The target is an LprI family lysozyme inhibitor from Acetobacteraceae.

Target sequence: MRKTLPLAILFSIASGAHLPLAEPAGQETDGCLAPLNTAAIVTCLDTEAEAWDQRLNTAYAALQKRIFPQQREPLRAAQRLWIHYRDANCRFYGAQDGSIRQIEVALCRRDMTRSRARELDAAMPAH

Starting nanobody, numbered sequentially: QVQLVESGGGLVQAGGSLRLSCAASGFTSSNAIMHWYRQAPGKEREWVAAIIGIFGSTHYADSVKGRFTISRDNAKNTVYLQMNSLKPEDTAVYYCNVAILQDDDNFVQYWGQGTQVTVSS

Predicted complex (target, then binder):
């Protein structure tokens, strides 16, 4: 049996303090589409997606500690399904014939990861 | 051969709306990223919005997200910027831009002449 990393990114941040929403370092929202080279655009988007992935992992870990015990398995199950959904959805964009499909896949991954991170942040229980 | 012509600028009071148009010719949208940029007096040109690819996904600068909408009509070869809830800081010359994939990895960009938008307090 192989242990896979359902959320290989859970160890991105070891901060002990719970902080309110913080923007990823160096973010230039949607400025990634300005470069005139496909590789530069994709690299910019992938860097932002990684920053949002780290934010997502932080939000998930914090949420798991603060929700009711009976909510923990439903959240874990939802996150596993969301990862599969993201991967499949972004493969759909990559299966098109458009010559800029690499950029559309990278946009899909960044945007879905950002949206999920914000969703988990918003789900944080009040005191 | 690539030509971009903006229109629809003007003077409007804060809180008002304008719709910019960019009539485009000389390229196919499947190989292009279409942008709106703006430049306020004495400032550097800044990116505002983009529409990309066959699916026409849309992207916005944080300063305009929720207020501006980029769209296109492929039958008319026209890109639009609907600007709502305008603020004095939106005052600028607005430029249509298209980045066209020229070879495997490189884009060439083209600019329109620009259209003035003035938002009075």
């Amino acid at each position: 049996m192989r242990k896979t990393l359902p959320l290989a990114i859970l160890f991105s941040i070891a901060s002990g303090a719970h902080l309110p929403l913080a923007e990823p370092a160096g973010q230039e929202t949607d400025g990634c589409l300005a470069p005139l080279n496909t590789a530069a655009i994709v690299t910019c988007l992938d860097t932002e997606a990684e920053a949002w992935d780290q934010r997502l992992n932080t939000a998930y870990a914090a949420l798991q500690k603060r929700i009711f015990p009976q909510q923990r398995e439903p959240l874990r199950a939802a996150q596993r399904l969301w990862i599969h959904y993201r991967d499949a959805n972004c493969r759909f964009y990559g299966a098109q014939d458009g010559s800029i499909r690499q950029i559309e896949v990278a946009l899909c991954r960044r945007d879905m990861t950002r949206s999920r991170a914000r969703e988990l942040d918003a789900a944080m229980p009040a005191h | 051969q690539v030509q971009l012509v903006e229109s629809g600028g003007g003077l409007v009071q804060a809180g008002g709306s304008l719709r910019l148009s960019c009539a485009a010719s000389g390229f196919t949208s499947s190989n292009a990223i279409m942008h709106w940029y703006r430049q306020a007096p004495g400032k550097e040109r800044e990116w505002v919005a983009a529409i990309i690819g066959i699916f026409g996904s849309t992207h916005y600068a944080d300063s305009v997200k929720g207020r501006f909408t980029i769209s296109r009509d492929n039958a008319k070869n026209t890109v639009y910027l609907q600007m709502n809830s305008l603020k004095p800081e939106d005052t600028a010359v607005y430029y249509c831009n298209v980045a066209i994939l020229q070879d495997d990895d490189n884009f060439v960009q083209y600019w329109g002449q620009g259209t003035q938008v003035t938002v009075s307090s």

All structures and binding outcomes are predictions from modeled complexes, not measurements.

Design 1 introduces A50G/N106S into the starting nanobody, the initial reference. In CDR2, A50 grazes target L33; in CDR3, N106 hydrogen-bonds to target N37. Predicted binding is weaker than for the reference. No reliable pose emerges, so neither shortened side chain can be singled out.

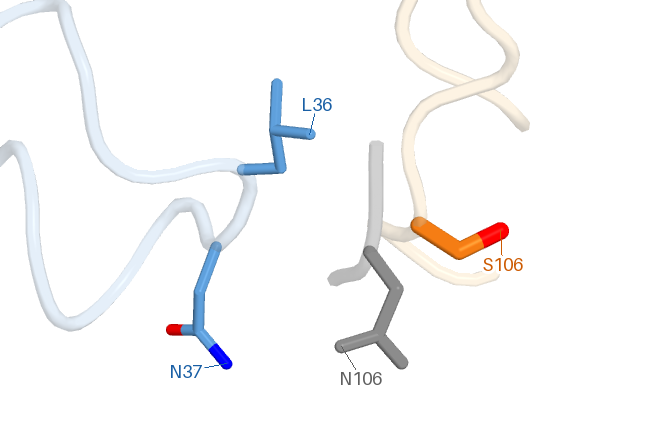
N106S near target L36 and N37, with old side chains gray, new ones orange and target residues blue. Here and below, any dashes link polar atoms that lie close in one sampled model; the discussion ignores those that don't recur across predictions.

Design 2 carries N31I/A99Y/L101I. N31 (CDR1) brushes target S99, while in CDR3, A99 brushes target L36 and L101 rests against target S99. Benchmarked against the reference, the variant ranks lower for predicted binding. Its placement is uncertain, leaving the cause open.

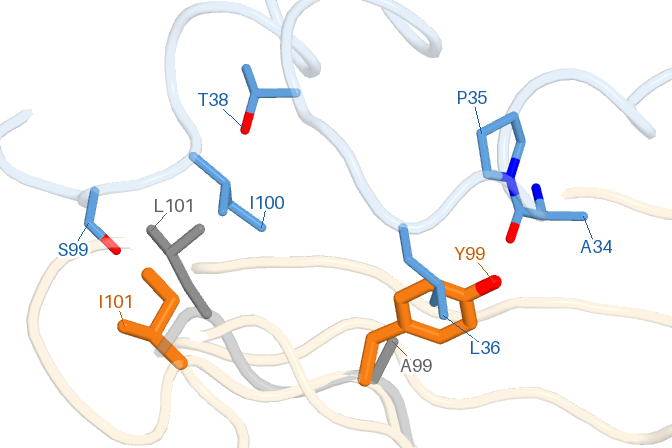
L101I and A99Y, superposed near target A34–L36, T38, S99 and I100.

Design 3 carries I33Y/F55M/F107L. I33 (CDR1) lightly touches target L33, I41, I100 and I103, and F55 (CDR2) packs against target F92, Y93 and Q96. F107 (CDR3) contacts target L36, N37, I41, I100 and I103. The substitutions greatly reduce predicted binding. No dependable pose results; reshaping three hydrophobic contacts together may spoil the fit.

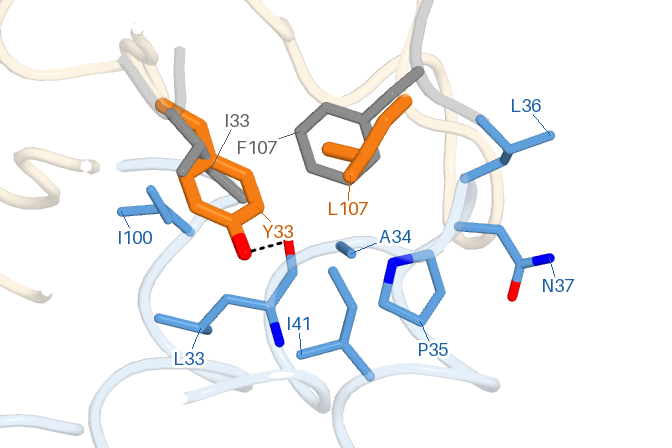
F107L and I33Y near target L33–N37, I41 and I100.

Design 4 carries D105E/N106F in CDR3. The D105 backbone hydrogen-bonds to target N37 and T38, and N106 also bonds to target N37. Relative to the reference, modeled binding is weaker. The pose is unresolved, but two larger side chains may fit this polar turn poorly.

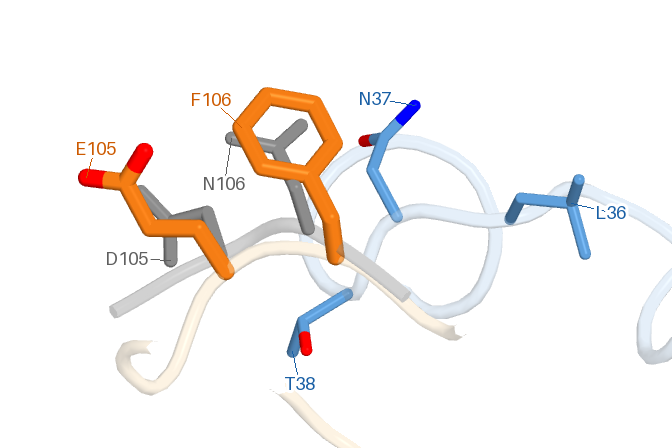
D105E and N106F near target L36, N37 and T38.

Design 5 carries A99Y/F107N. A99 only skims target L36, whereas F107 forms a backbone hydrogen bond with it and packs into the neighboring hydrophobic patch. The variant ranks higher for predicted binding and becomes the reference. Y99 packs against target L36 and N37, and both Y99 and N107 hydrogen-bond to target T38. The pose shifts: binder H35 moves from target L33 to L36, binder Y37 and W47 reach target A34, and binder D105 loses its bond to T38. Since A99Y also appears in design 2, its value seems to depend on context; removing F107 may make room for the tyrosine.

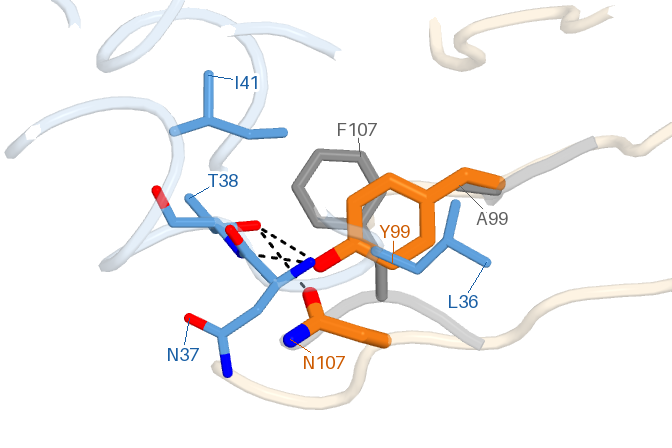
F107N and A99Y, superposed near target L36, N37, T38 and I41.

Design 6 carries I52L/F55L in CDR2. I52 lies against target I100, I103 and L107, and F55 against target F92 and Y93. The pair sharply reduces predicted binding. No convincing pose is found. Both replacements remain hydrophobic, suggesting that shape matters at one or both sites.

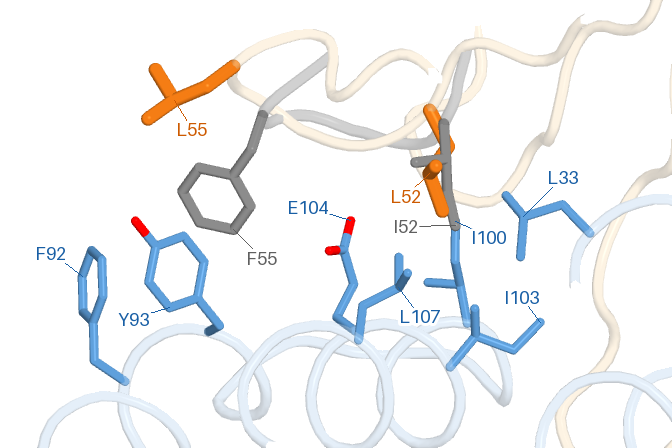
I52L and F55L, superposed near target L33, F92, Y93, I100, I103, E104 and L107.

Design 7 carries F55H/N97P. F55 contacts target F92 and Y93, and N97, at the base of CDR3, contacts target L36. Predicted binding is weaker than for the reference. H55 retains only target Y93, and P97 makes no lasting contact. Binder H59 gains a hydrogen bond to target D30, but binder Y60 and K65 lose hold of it. The smaller, more polar ring may cover the aromatic pair less well, and proline may distort the loop.

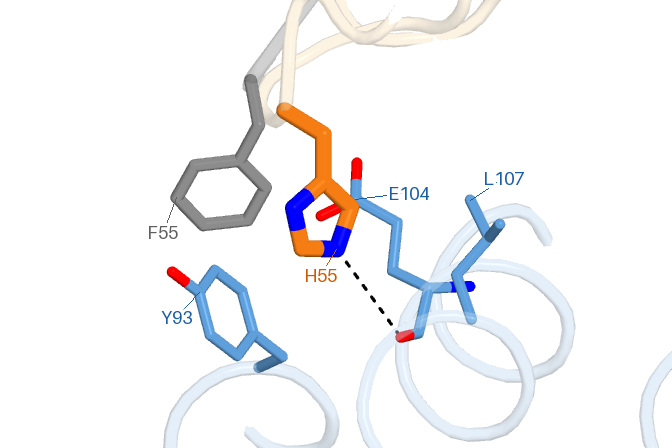
F55H, superposed near target Y93, E104 and L107.

Design 8 carries L101R/Q102L in CDR3. L101 packs against target I100, and the Q102 backbone hydrogen-bonds to target S99. Against the reference, the variant ranks far lower for predicted binding. It has no reliable pose. A charge beside the target isoleucine is a plausible liability, although Q102L may contribute.

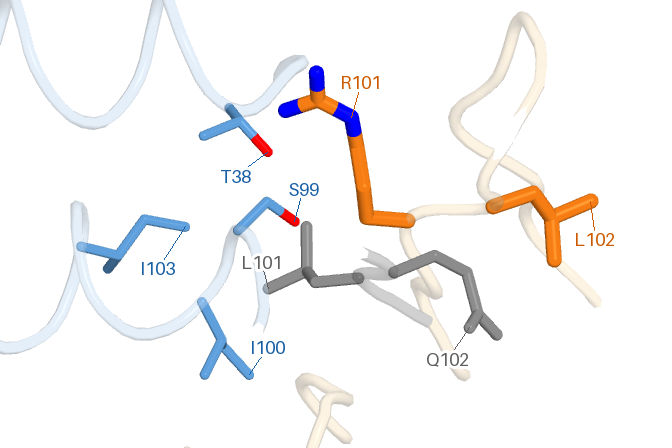
L101R and Q102L near target T38, S99, I100 and I103.

Design 9 carries S30W/H59N. S30 (CDR1) grazes target Q96 and I100, and H59 (CDR2) lies against target L33 and L107. These substitutions greatly reduce modeled binding. The pose is again uncertain; asparagine may cover the two leucines poorly, or tryptophan may crowd the interface edge.

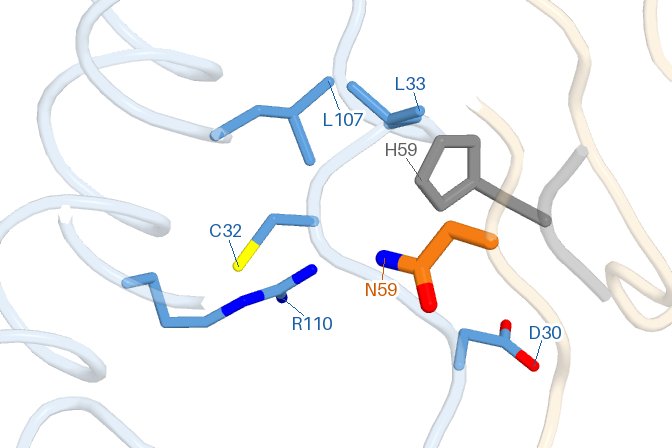
H59N near target D30, C32, L33, L107 and R110.

Design 10 carries G53E/I54H in CDR2. Both original residues brush target E104, with G53 also near target I100 and I54 near target Q96. Relative to the reference, predicted binding is weaker. H54 packs against target Y93, E104, L107 and C108, but E53 finds no stable partner. Binder I52 loses target I103, and binder Y60 and K65 lose target D30. Replacing a flexible glycine with an acid near target E104 may outweigh the added packing.

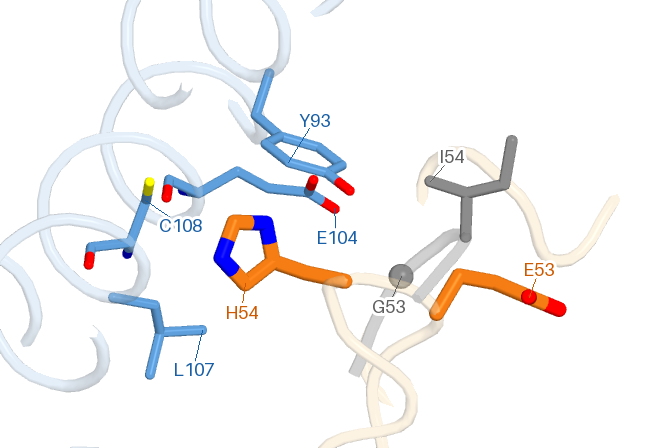
I54H and G53E, superposed near target Y93, E104, L107 and C108.

Design 11 carries H35L/A50V. H35 (CDR1) rests on target L36, and A50 lightly touches target L33. Compared with the reference, the variant ranks far lower for predicted binding. No pose is well defined. Despite the nearby target leucines, the branched replacements may be the wrong shape for this space.

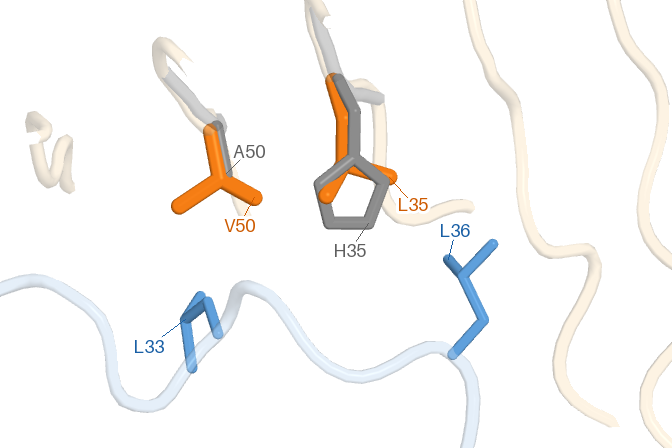
H35L and A50V, superposed near target L33 and L36.

Design 12 carries N31L/F55R. N31 skims target I100, and F55 packs against target F92 and Y93. The pair reduces predicted binding. L31 contacts target D97, while R55 keeps target Y93 and forms salt bridges with target E104 and D111. Several hydrogen bonds rearrange, and binder K65 leaves target D30. The salt bridges, which carry a desolvation cost, may not repay the lost packing on target F92.

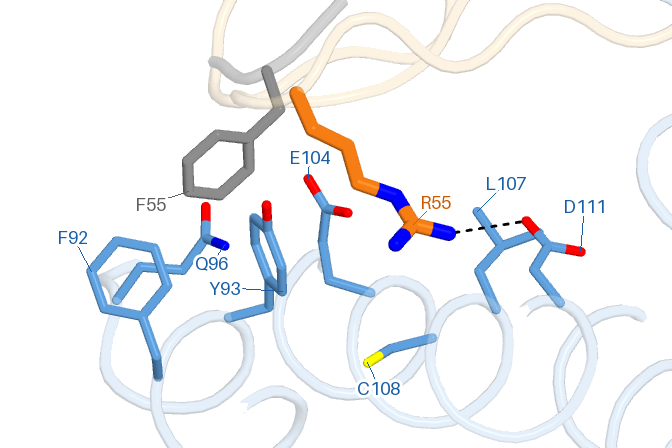
F55R near target F92, Y93, Q96, E104, L107, C108 and D111.

Design 13 carries N31I/D105G. N31 only grazes target I100, and D105 has no persistent contact in the current pose. Predicted binding is stronger, and this variant becomes the reference. I31 makes no stable contact, but the G105 backbone hydrogen-bonds to target N37 and T38, restoring bonds that D105 makes in the starting complex. The pose shifts: binder H35 returns to target L33 and binder Y99 bonds to the target A34 backbone, while binder Y37 loses A34 and binder N97 loses target L36. Glycine may let the turn settle closer, although the two substitutions are not separated.

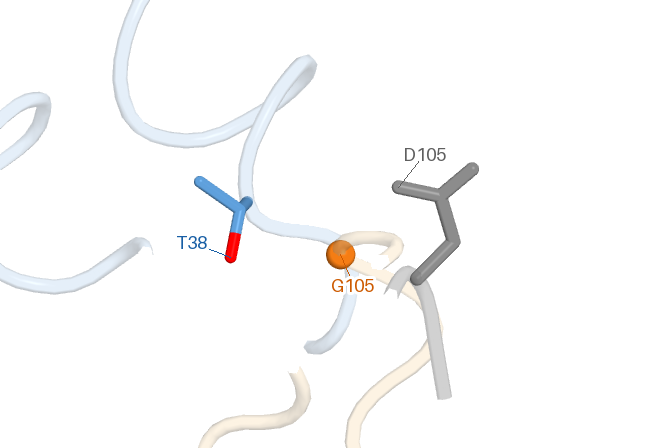
D105G, superposed near target T38.

Design 14 carries I100L/L101I/N106D in CDR3. Binder I100 has no lasting contact, L101 packs against target I100 and I103, and N106 hydrogen-bonds to target N37. Benchmarked against the reference, the variant ranks higher for predicted binding and replaces it. L100 remains out of contact, I101 keeps only target I100, and D106 merely brushes target N37. Binder Y37 regains its bond to the target A34 backbone. These contacts do not readily explain the gain, which may reflect loop conformation. All three substitutions of design 2 are now present, in a different context.

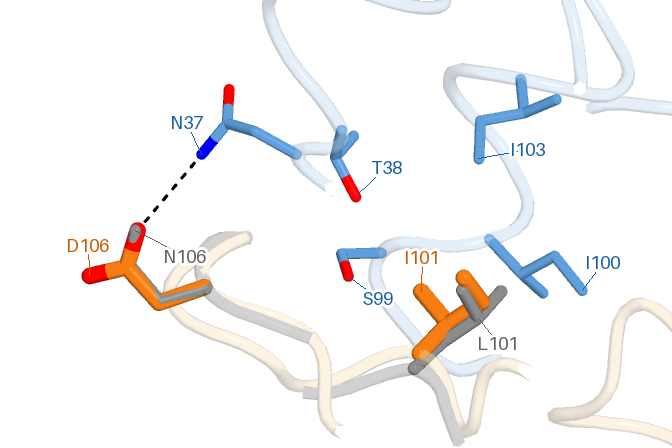
L101I and N106D near target N37, T38, S99, I100 and I103.

Design 15 carries I52M/G105Q. I52 packs against target L33, I100, I103 and L107, and the G105 backbone bonds to target N37 and T38. The substitutions sharply reduce predicted binding. M52 keeps those packing partners and adds target E104, and binder I101 reaches target I103, but Q105 makes no stable contact. The lost backbone bonds are the likelier cause, though methionine may also fit less well.

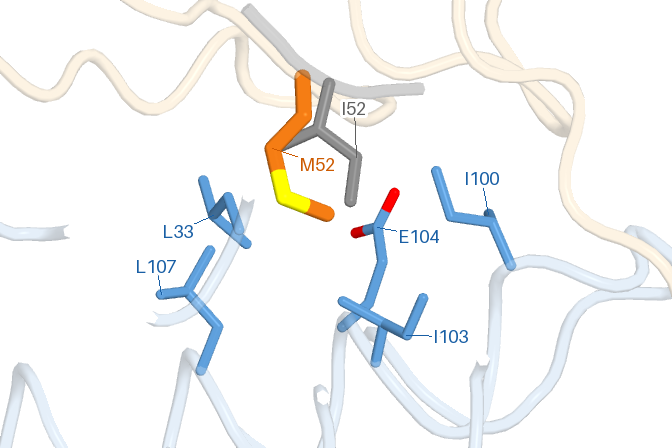
I52M near target L33, I100, I103, E104 and L107.

The best design overall is design 14, carrying N31I/A99Y/I100L/L101I/D105G/N106D/F107N. Its predicted binding is far stronger than that of the starting nanobody, and its interface is modeled with moderate confidence.

Its sequence: QVQLVESGGGLVQAGGSLRLSCAASGFTSSIAIMHWYRQAPGKEREWVAAIIGIFGSTHYADSVKGRFTISRDNAKNTVYLQMNSLKPEDTAVYYCNVYLIQDDGDNVQYWGQGTQVTVSS

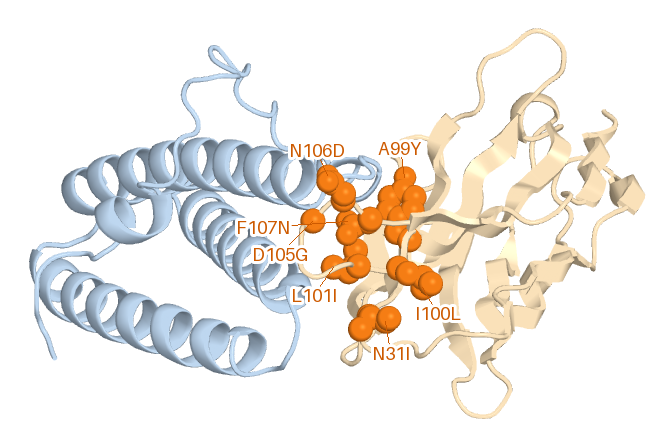
The final complex, with the target pale blue, the binder pale orange and substituted side chains as orange spheres.

The predictions favor a binder that combines shaped hydrophobic packing with hydrogen bonds to the target's A34–T38 stretch. Binder I52 covers target L33, I100, I103 and L107, binder F55 meets target F92 and Y93, and binder I101 rests on target I100. Binder I33, H35, A50 and H59 surround target L33. In the framework, W47 packs against target D30, G31 and A34, Y37 bonds to the target A34 backbone, and K65 pairs with target D30.

In CDR3, the favored arrangement is tyrosine at 99 with asparagine at 107, engaging target A34–L36 and T38, and glycine at 105, whose backbone bonds to target N37 and T38. The binder Q102 backbone adds a bond to target S99.

The predictions disfavor designs that replace binder H35, A50, I52, F55 or H59, even conservatively or with new salt bridges. They also disfavor those with glutamate at 53, arginine at 101, or glutamate or glutamine at 105. Because every design changes several residues, these preferences apply to combinations and remain inferences for any single position.